# A nanobody against a bacterial CoA-binding domain-containing protein

The target is a bacterial CoA-binding domain-containing protein: MNVSDSEIKSLLQSYKSITVYGLSHDPSKPSHYVPVFIREKGWNVLGTYPKEHNVGSFPIFKNLNEIPKEDRKFIDVFRSSDKIPEVVDEIIALGGTEVLWLQLGISHPEAEKKAEDAGIKVVSNRCLIIEYNRFF

The binder starts as this nanobody, numbered sequentially along its chain: QVQLQESGGGLVQAGGSLRLSCAASGTISSIALEGWYRQAPGKERELVAGIFSDGRLFYADSVKSRFTISRDNAKNTVYLQMNSLKPEDTAVYYCAAILVGPTVKFYWGQGTQVTVSS

Computed backbone of the complex, before any changes:
């Protein structure tokens, strides 16, 4: 489901902390250079990755539940579309998430609707760098 | 530094086709994503199509199946083939690139006008 331009712009102005689900240490991948871009915009950036503890200067946690609720209101996901249902189940069970952002090439309509029904604003198939440069 | 030069815009009747070109020069090896944006009068620029350095392709829903992005690596040129054009495709089309180095930078071309008459 697509959100309006005004909603996306508002989301990008309303948050200053973001959790990157699947933050990569490989600088050639969007799952690394997008977090770098967002940090350069002054955001507090944290990440999760199953096997990595540190990626450059980013705080990386194995599991989402290790991140304080105030730092995971806005979750940016770099996981394949087939993994999104389990991500959505996890964020609903933990509570406190307000925005779920699925990066470019990632969407799962059924899981997205489940997140929306739980009160989470969903943006899918969008690149944060691209959206920032559209509006700012 | 990267310089982006668009060409191929113009006036075309609805249902027609155009092919836009974006030639890149400079530090080409650092480009992670190249794409096409468009800006209609009074609107924000919107993503039309993109191609990652690994070859993955992306399209806006409004142009899916009608537009095709491709790259000729030998010429450092990205193309946007636009078929079945509609008046609502009228916009200035900008080539854009994301460069990854010590910092992440975003570059625009100067734009090329596409006008689709009914």
């Amino acid at each position: 489901m697509n959100v309006s331009d005004s909603e996306i712009k508002s989301l990008l102005q309303s948050y200053k902390s973001i959790t990157v689900y699947g933050l990569s240490h490989d600088p050639s991948k969007p799952s690394h250079y997008v977090p770098v871009f967002i940090r350069e915009k002054g955001w507090n950036v944290l990440g999760t990755y199953p096997k990595e503890h540190n990626v450059g200067s980013f705080p990386i946690f194995k599991n989402l539940n290790e991140i304080p609720k105030e730092d995971r209101k806005f979750i940016d996901v770099f996981r394949s579309s087939d993994k999104i249902p389990e991500v959505v189940d996890e964020i609903i069970a933990l509570g406190g998430t307000e925005v779920l952002w699925l990066q470019l090439g990632i969407s799962h309509p059924e899981a997205e609707k489940k997140a929306e029904d739980a009160g989470i604003k969903v943006v899918s198939n969008r690149c944060l760098i691209i959206e920032y440069n559209r509006f700012f | 530094q990267v310089q982006l030069q668009e060409s191929g815009g113009g006036l075309v009747q609805a249902g027609g086709s155009l092919r836009l070109s974006c030639a890149a020069s400079g530090t080409i090896s650092s480009i992670a994503l190249e794409g096409w944006y468009r800006q209609a009068p009074g609107k924000e620029r919107e993503l039309v199509a993109g191609i990652f350095s690994d070859g993955r392709l992306f399209y806006a829903d409004s142009v899916k199946s009608r537009f095709t992005i491709s790259r000729d690596n030998a010429k450092n040129t990205v193309y946007l083939q636009m078929n079945s054009l509609k008046p609502e495709d009228t916009a200035v089309y900008y080539c854009a690139a994301i460069l990854v180095g010590p910092t992440v930078k975003f570059y625009w071309g100067q734009g090329t006008q596409v006008t689709v008459s009914s």

All structures and binding effects described here are computed predictions, and none has been measured.

## CDR2 and the middle of CDR3

Round 1 puts leucine in place of Phe58, in the binder's CDR2, and the modelled interaction gets stronger. The phenylalanine lies against target Leu104 and Gly105, whereas the leucine touches only Leu104. Meanwhile, in the binder's framework, Tyr37 gains a hydrogen bond to the backbone of target Ile130 and a contact with Asn133, and Arg45 settles against target Arg134. The smaller side chain may let the framework sit closer. This variant becomes the parent sequence, on which further replacements are made.

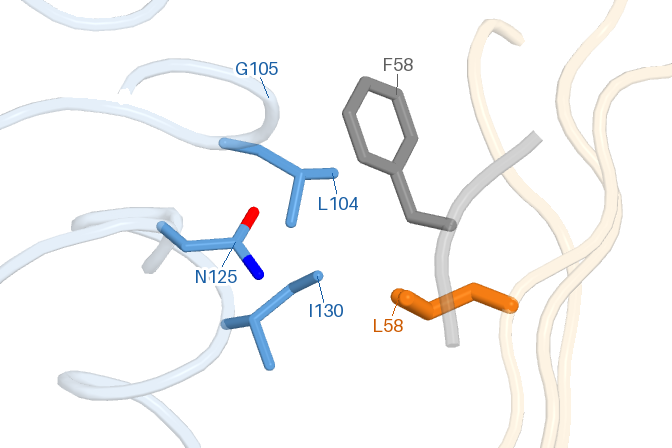
Leucine (orange) in place of binder Phe58 (gray), with target Leu104, Gly105, Asn125 and Ile130 in blue. Each close-up shows one of several predicted models, with close polar atoms joined by dashes; a bond that most other predictions lack is treated as absent in the text.

Round 2 combines phenylalanine in place of Leu58 with two CDR3 replacements, alanine in place of Val100 and serine in place of Thr103. The predicted loss is large. In the parent sequence these residues meet target Leu104, Tyr33 and Glu40, respectively. The variant cannot be placed reliably on the target, so its contacts are unknown and no single replacement can be blamed.

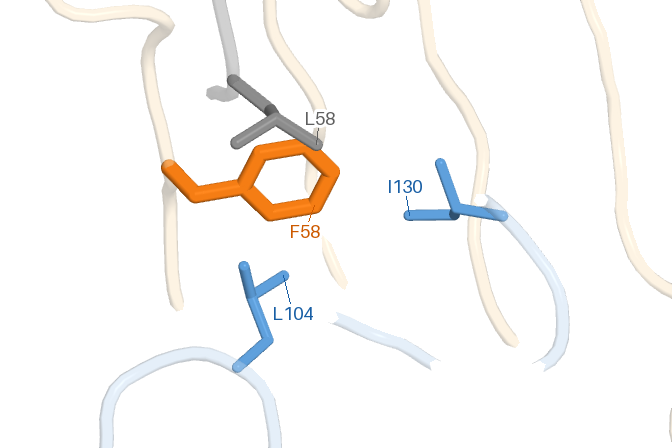
Phenylalanine in place of binder Leu58, with target Leu104 and Ile130.

With isoleucine in place of Thr103, round 3 weakens the modelled interaction. Either side chain rests against target Glu40, but isoleucine offers only hydrocarbon, probably a poorer neighbour for a carboxylate than threonine's hydroxyl. Farther away, binder Glu44 loses a salt bridge to target Lys9, and binder Tyr37 shifts its packing from target Asn133 to Ile130. The threonine stays.

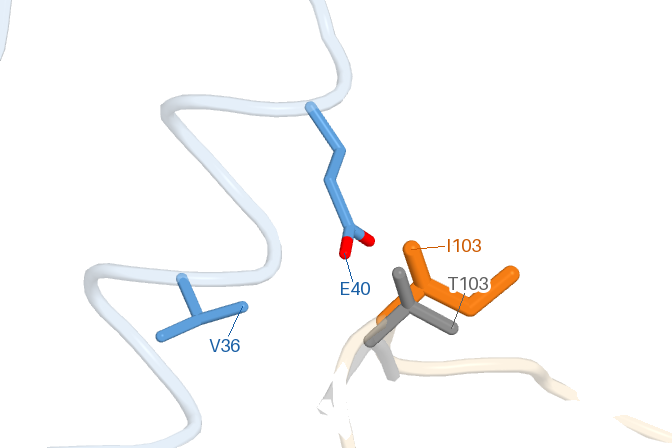
Isoleucine in place of binder Thr103, with target Val36 and Glu40.

## The ends of CDR3 and target Ile129

Round 4 tries leucine in place of Ile98, early in CDR3, and gives a large predicted gain. The isoleucine contacts target Ile129, and the leucine keeps that contact while also reaching target Tyr33. The two side chains are equal in size, but leucine branches farther from the backbone, a shape that seems better suited to bridging these hydrophobic residues. Leu98 joins Leu58 in the parent sequence.

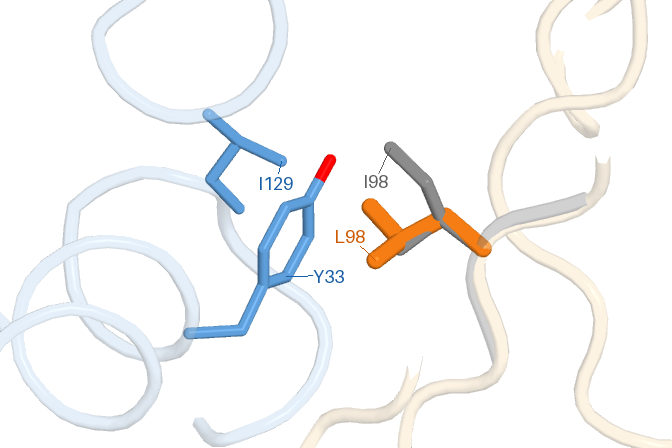
Leucine in place of binder Ile98, with target Tyr33 and Ile129.

Round 5 tries arginine in place of Phe106, at the other end of CDR3, and the modelled interaction gets much weaker. The phenylalanine ring covers target Ile129 and Asn133, while the arginine variant has no dependable bound structure. A likely reason is that a flexible, charged side chain is costly to bury against isoleucine. Phe106 is retained.

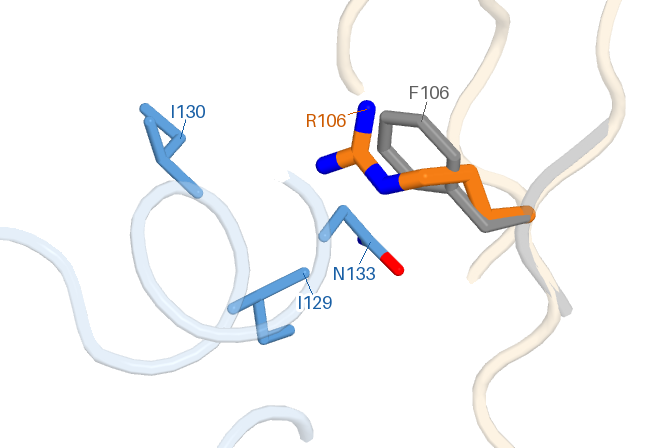
Arginine in place of binder Phe106, overlaid on the parent sequence's pose, with target Ile129, Ile130 and Asn133.

## Around target Glu40 and Leu104

In round 6, serine in place of Thr103 leaves the modelled interaction about the same. Threonine leans on target Glu40, whereas serine only grazes Glu40 and Val36. Given the isoleucine result, a small polar side chain appears to matter more here than threonine's methyl group. The replacement is not carried forward.

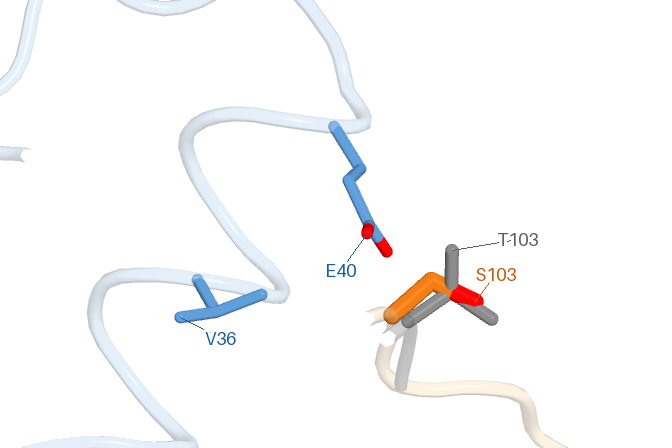
Serine in place of binder Thr103, with target Val36 and Glu40.

Round 7 tests phenylalanine in place of Leu58 on its own, and the result is a predicted loss. Leucine sits against target Leu104, but the ring finds no stable partner, and binder Tyr37 loses its contact with target Arg134. As in round 1, position 58 seems to affect how the framework meets the target. Leucine is kept.

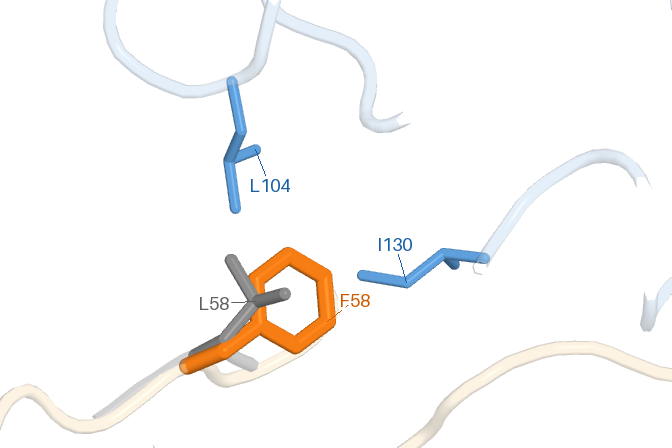
Phenylalanine in place of binder Leu58, shown with target Leu104 and Ile130.

## CDR1, CDR3 and the target helices

Round 8 brings together isoleucine in place of Leu33 in CDR1, tryptophan in place of Leu58, and threonine in place of Val104 in CDR3. The modelled interaction weakens sharply. Binder residue 33 switches from target Ile130 to target Tyr33. Trp58 still meets target Leu104, though binder Tyr37 again parts from target Arg134.

Binder Val104 nestles against target Tyr33, Val36 and Phe37 and makes a backbone hydrogen bond to Glu40, while threonine keeps only Val36 and Phe37. Its hydroxyl may be unwelcome on that nonpolar patch, but the three effects cannot be separated. None of the replacements is kept.

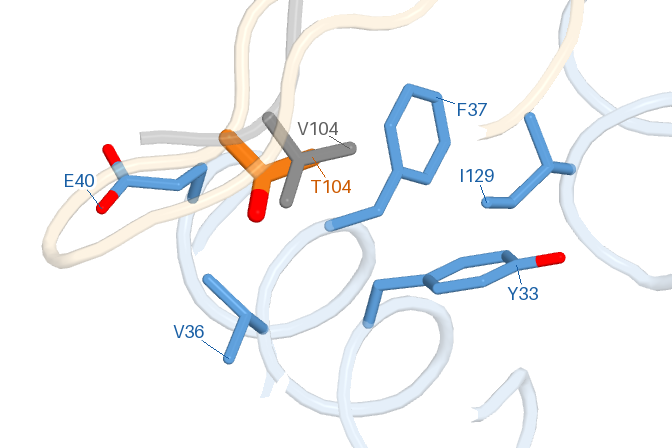
Threonine in place of binder Val104, with target Tyr33, Val36, Phe37, Glu40 and Ile129.

Glutamate in place of Pro102, in CDR3, makes no appreciable predicted difference in round 9. Both residues merely brush target Glu40. Neighbouring negative charges could repel, so the tolerance suggests that this side chain points mostly into solvent. The parent sequence keeps its proline.

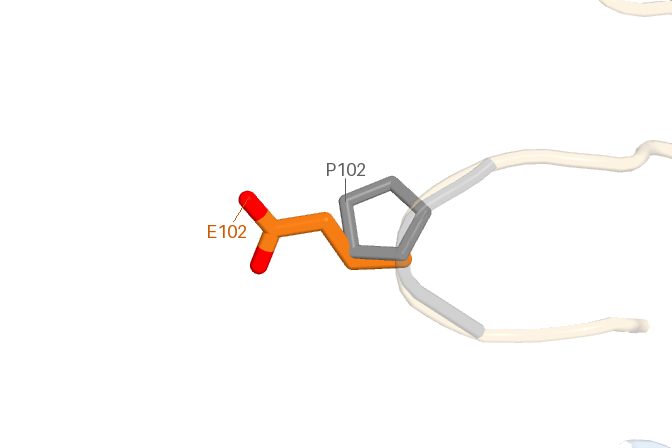
Glutamate in place of binder Pro102, with no target residue near enough to be drawn.

Round 10 has phenylalanine in place of Leu33, asparagine in place of Leu98 and serine in place of Thr103. A large predicted loss follows. Phe33 preserves the contact with target Ile130, but Asn98 hardly reaches target Tyr33 and Ile129, which leucine bridges, and Ser103 only skims target Val36 and Glu40. Binder Tyr37 also loses its hydrogen bond to the Ile130 backbone and its contact with Arg134.

A polar amide at a hydrophobic site is a plausible cause, although this round does not isolate it. The variant is set aside.

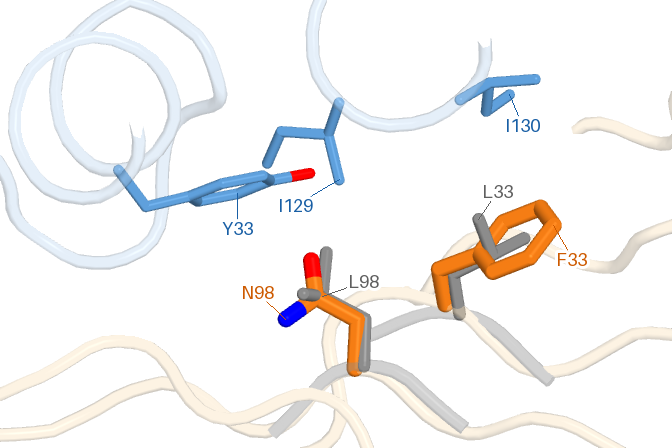
Asparagine in place of binder Leu98 and phenylalanine in place of binder Leu33, with target Tyr33, Ile129 and Ile130.

Round 11 introduces tryptophan in place of Leu33, tyrosine in place of Pro102 and lysine in place of Val104, and the modelled interaction becomes far weaker. In the parent sequence, Leu33 meets target Ile130, Pro102 is peripheral, and Val104 occupies the patch around target Phe37. No trustworthy arrangement emerges for the variant, which is dropped. A charge on that patch or the added ring bulk could be responsible.

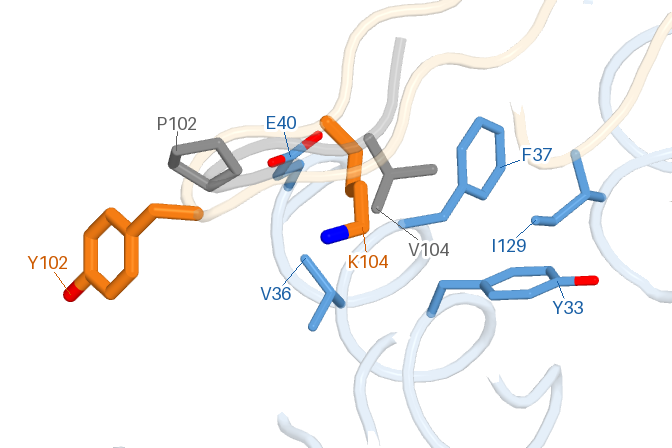
Lysine in place of binder Val104 and tyrosine in place of binder Pro102, with target Tyr33, Val36, Phe37 and Glu40.

In round 12, lysine in place of Leu58, alanine in place of Val104 and isoleucine in place of Phe106 produce a large predicted loss. The complex is too uncertain for new contacts to be read. The old ones suggest that the variant puts a charge beside target Leu104 while offering less hydrophobic surface to the Phe37 patch and Ile129. The parent sequence stands.

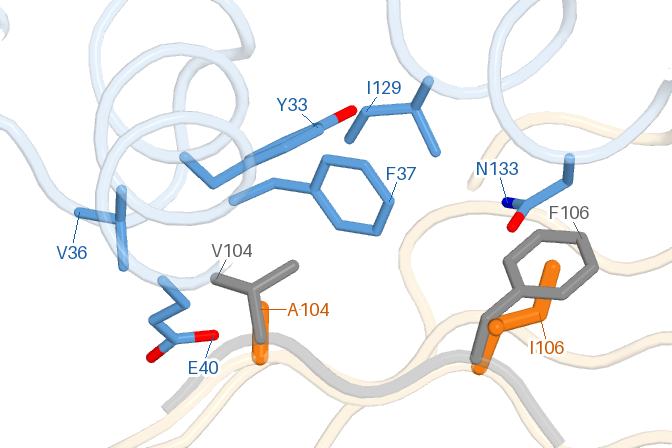
Alanine in place of binder Val104 and isoleucine in place of binder Phe106, overlaid on the parent sequence's pose, with target Tyr33, Val36, Phe37, Ile129 and Asn133.

Round 13 sets phenylalanine in place of Leu58, isoleucine in place of Leu98 and alanine in place of Val100. The modelled interaction is much weaker, and the variant is discarded. The original residues cover target Leu104, Ile129 and Tyr33, but the new ones cannot be positioned with confidence.

This variant differs from the starting nanobody only by Ala100. Since the starting nanobody has a defined interface, alanine is probably too short to maintain a useful contact with target Tyr33, which would also fit round 2.

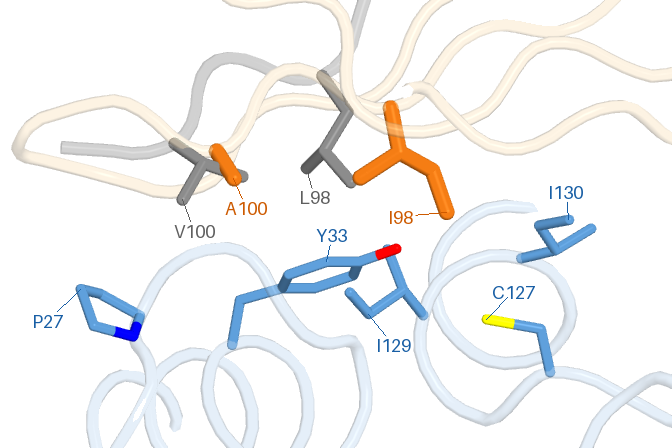
Isoleucine in place of binder Leu98 and alanine in place of binder Val100, with target Pro27, Tyr33, Ile129 and Ile130.

Round 14 sets phenylalanine in place of Leu33, leucine in place of Val100 and serine in place of Thr103. The modelled interaction gets stronger. Like their predecessors, Phe33 lies on target Ile130 and Leu100 on target Tyr33, perhaps covering them more fully. Ser103 forms a hydrogen bond to target Glu40, where threonine simply rests against it.

Serine alone is neutral in round 6 and the other two are not tested singly, so the credit belongs to the set, and all three enter the parent sequence. Round 10 also contains Phe33 and Ser103, which adds to the suspicion that Asn98 causes the predicted loss there.

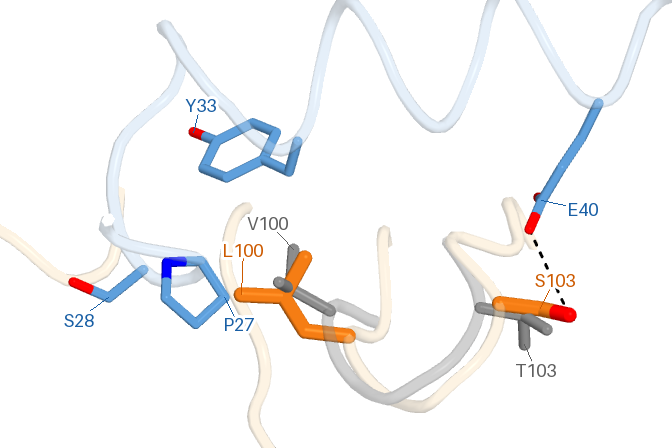
Leucine in place of binder Val100 and serine in place of binder Thr103, with target Pro27, Ser28, Tyr33 and Glu40.

Round 15 revisits glutamate in place of Pro102 in the new parent sequence, and the modelled interaction is essentially unchanged. Neither residue makes more than glancing contact with target Glu40, again suggesting a position at the rim of the interface. Proline remains.

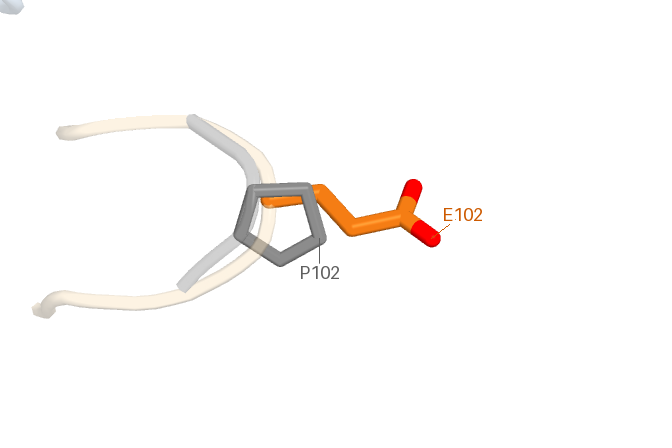
Glutamate in place of binder Pro102, with no target residue close enough to show.

## The whole interface

The best design overall comes from round 14: QVQLQESGGGLVQAGGSLRLSCAASGTISSIAFEGWYRQAPGKERELVAGIFSDGRLLYADSVKSRFTISRDNAKNTVYLQMNSLKPEDTAVYYCAALLLGPSVKFYWGQGTQVTVSS

It differs from the start by Phe33, Leu58, Leu98, Leu100 and Ser103. Together these give a large predicted gain and a confidently modelled interface.

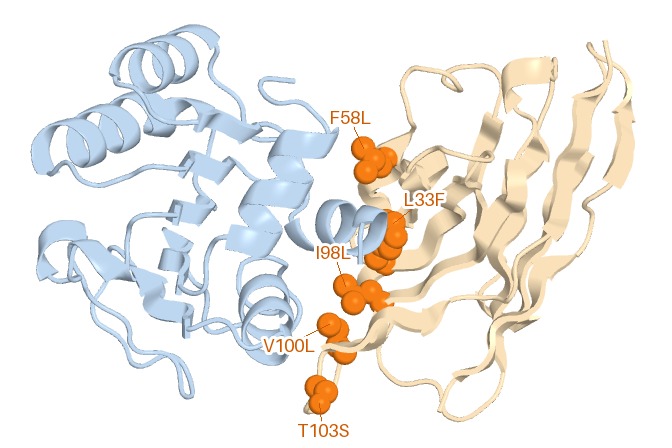
The whole final complex, with the target in pale blue, the binder in pale orange and the side chains that differ from the start as orange spheres.

The predictions favor a hydrophobic CDR3 face against the target helices. Binder Leu98 bridges target Tyr33 and Ile129, valine or leucine at position 100 covers Tyr33, Val104 fits against Tyr33, Val36 and Phe37, and the Phe106 ring lies on Ile129 and Asn133. In the other loops, they favor leucine or phenylalanine at binder position 33 for target Ile130, and leucine over phenylalanine at 58 for target Leu104.

Among the polar contacts, serine or threonine at binder position 103 suits target Glu40, while 102 accepts proline or glutamate. Framework Tyr37, Glu44 and Arg45 are never varied, but their modelled bonds to target Ile130, Lys9, Arg134 and Phe136 argue for preserving them.

The predictions disfavor isoleucine at binder positions 98 and 103, arginine at 106 and probably alanine at 100. With less certainty, because the evidence comes from combined replacements, they also argue against polar, charged or undersized side chains at 58, 98 and 104.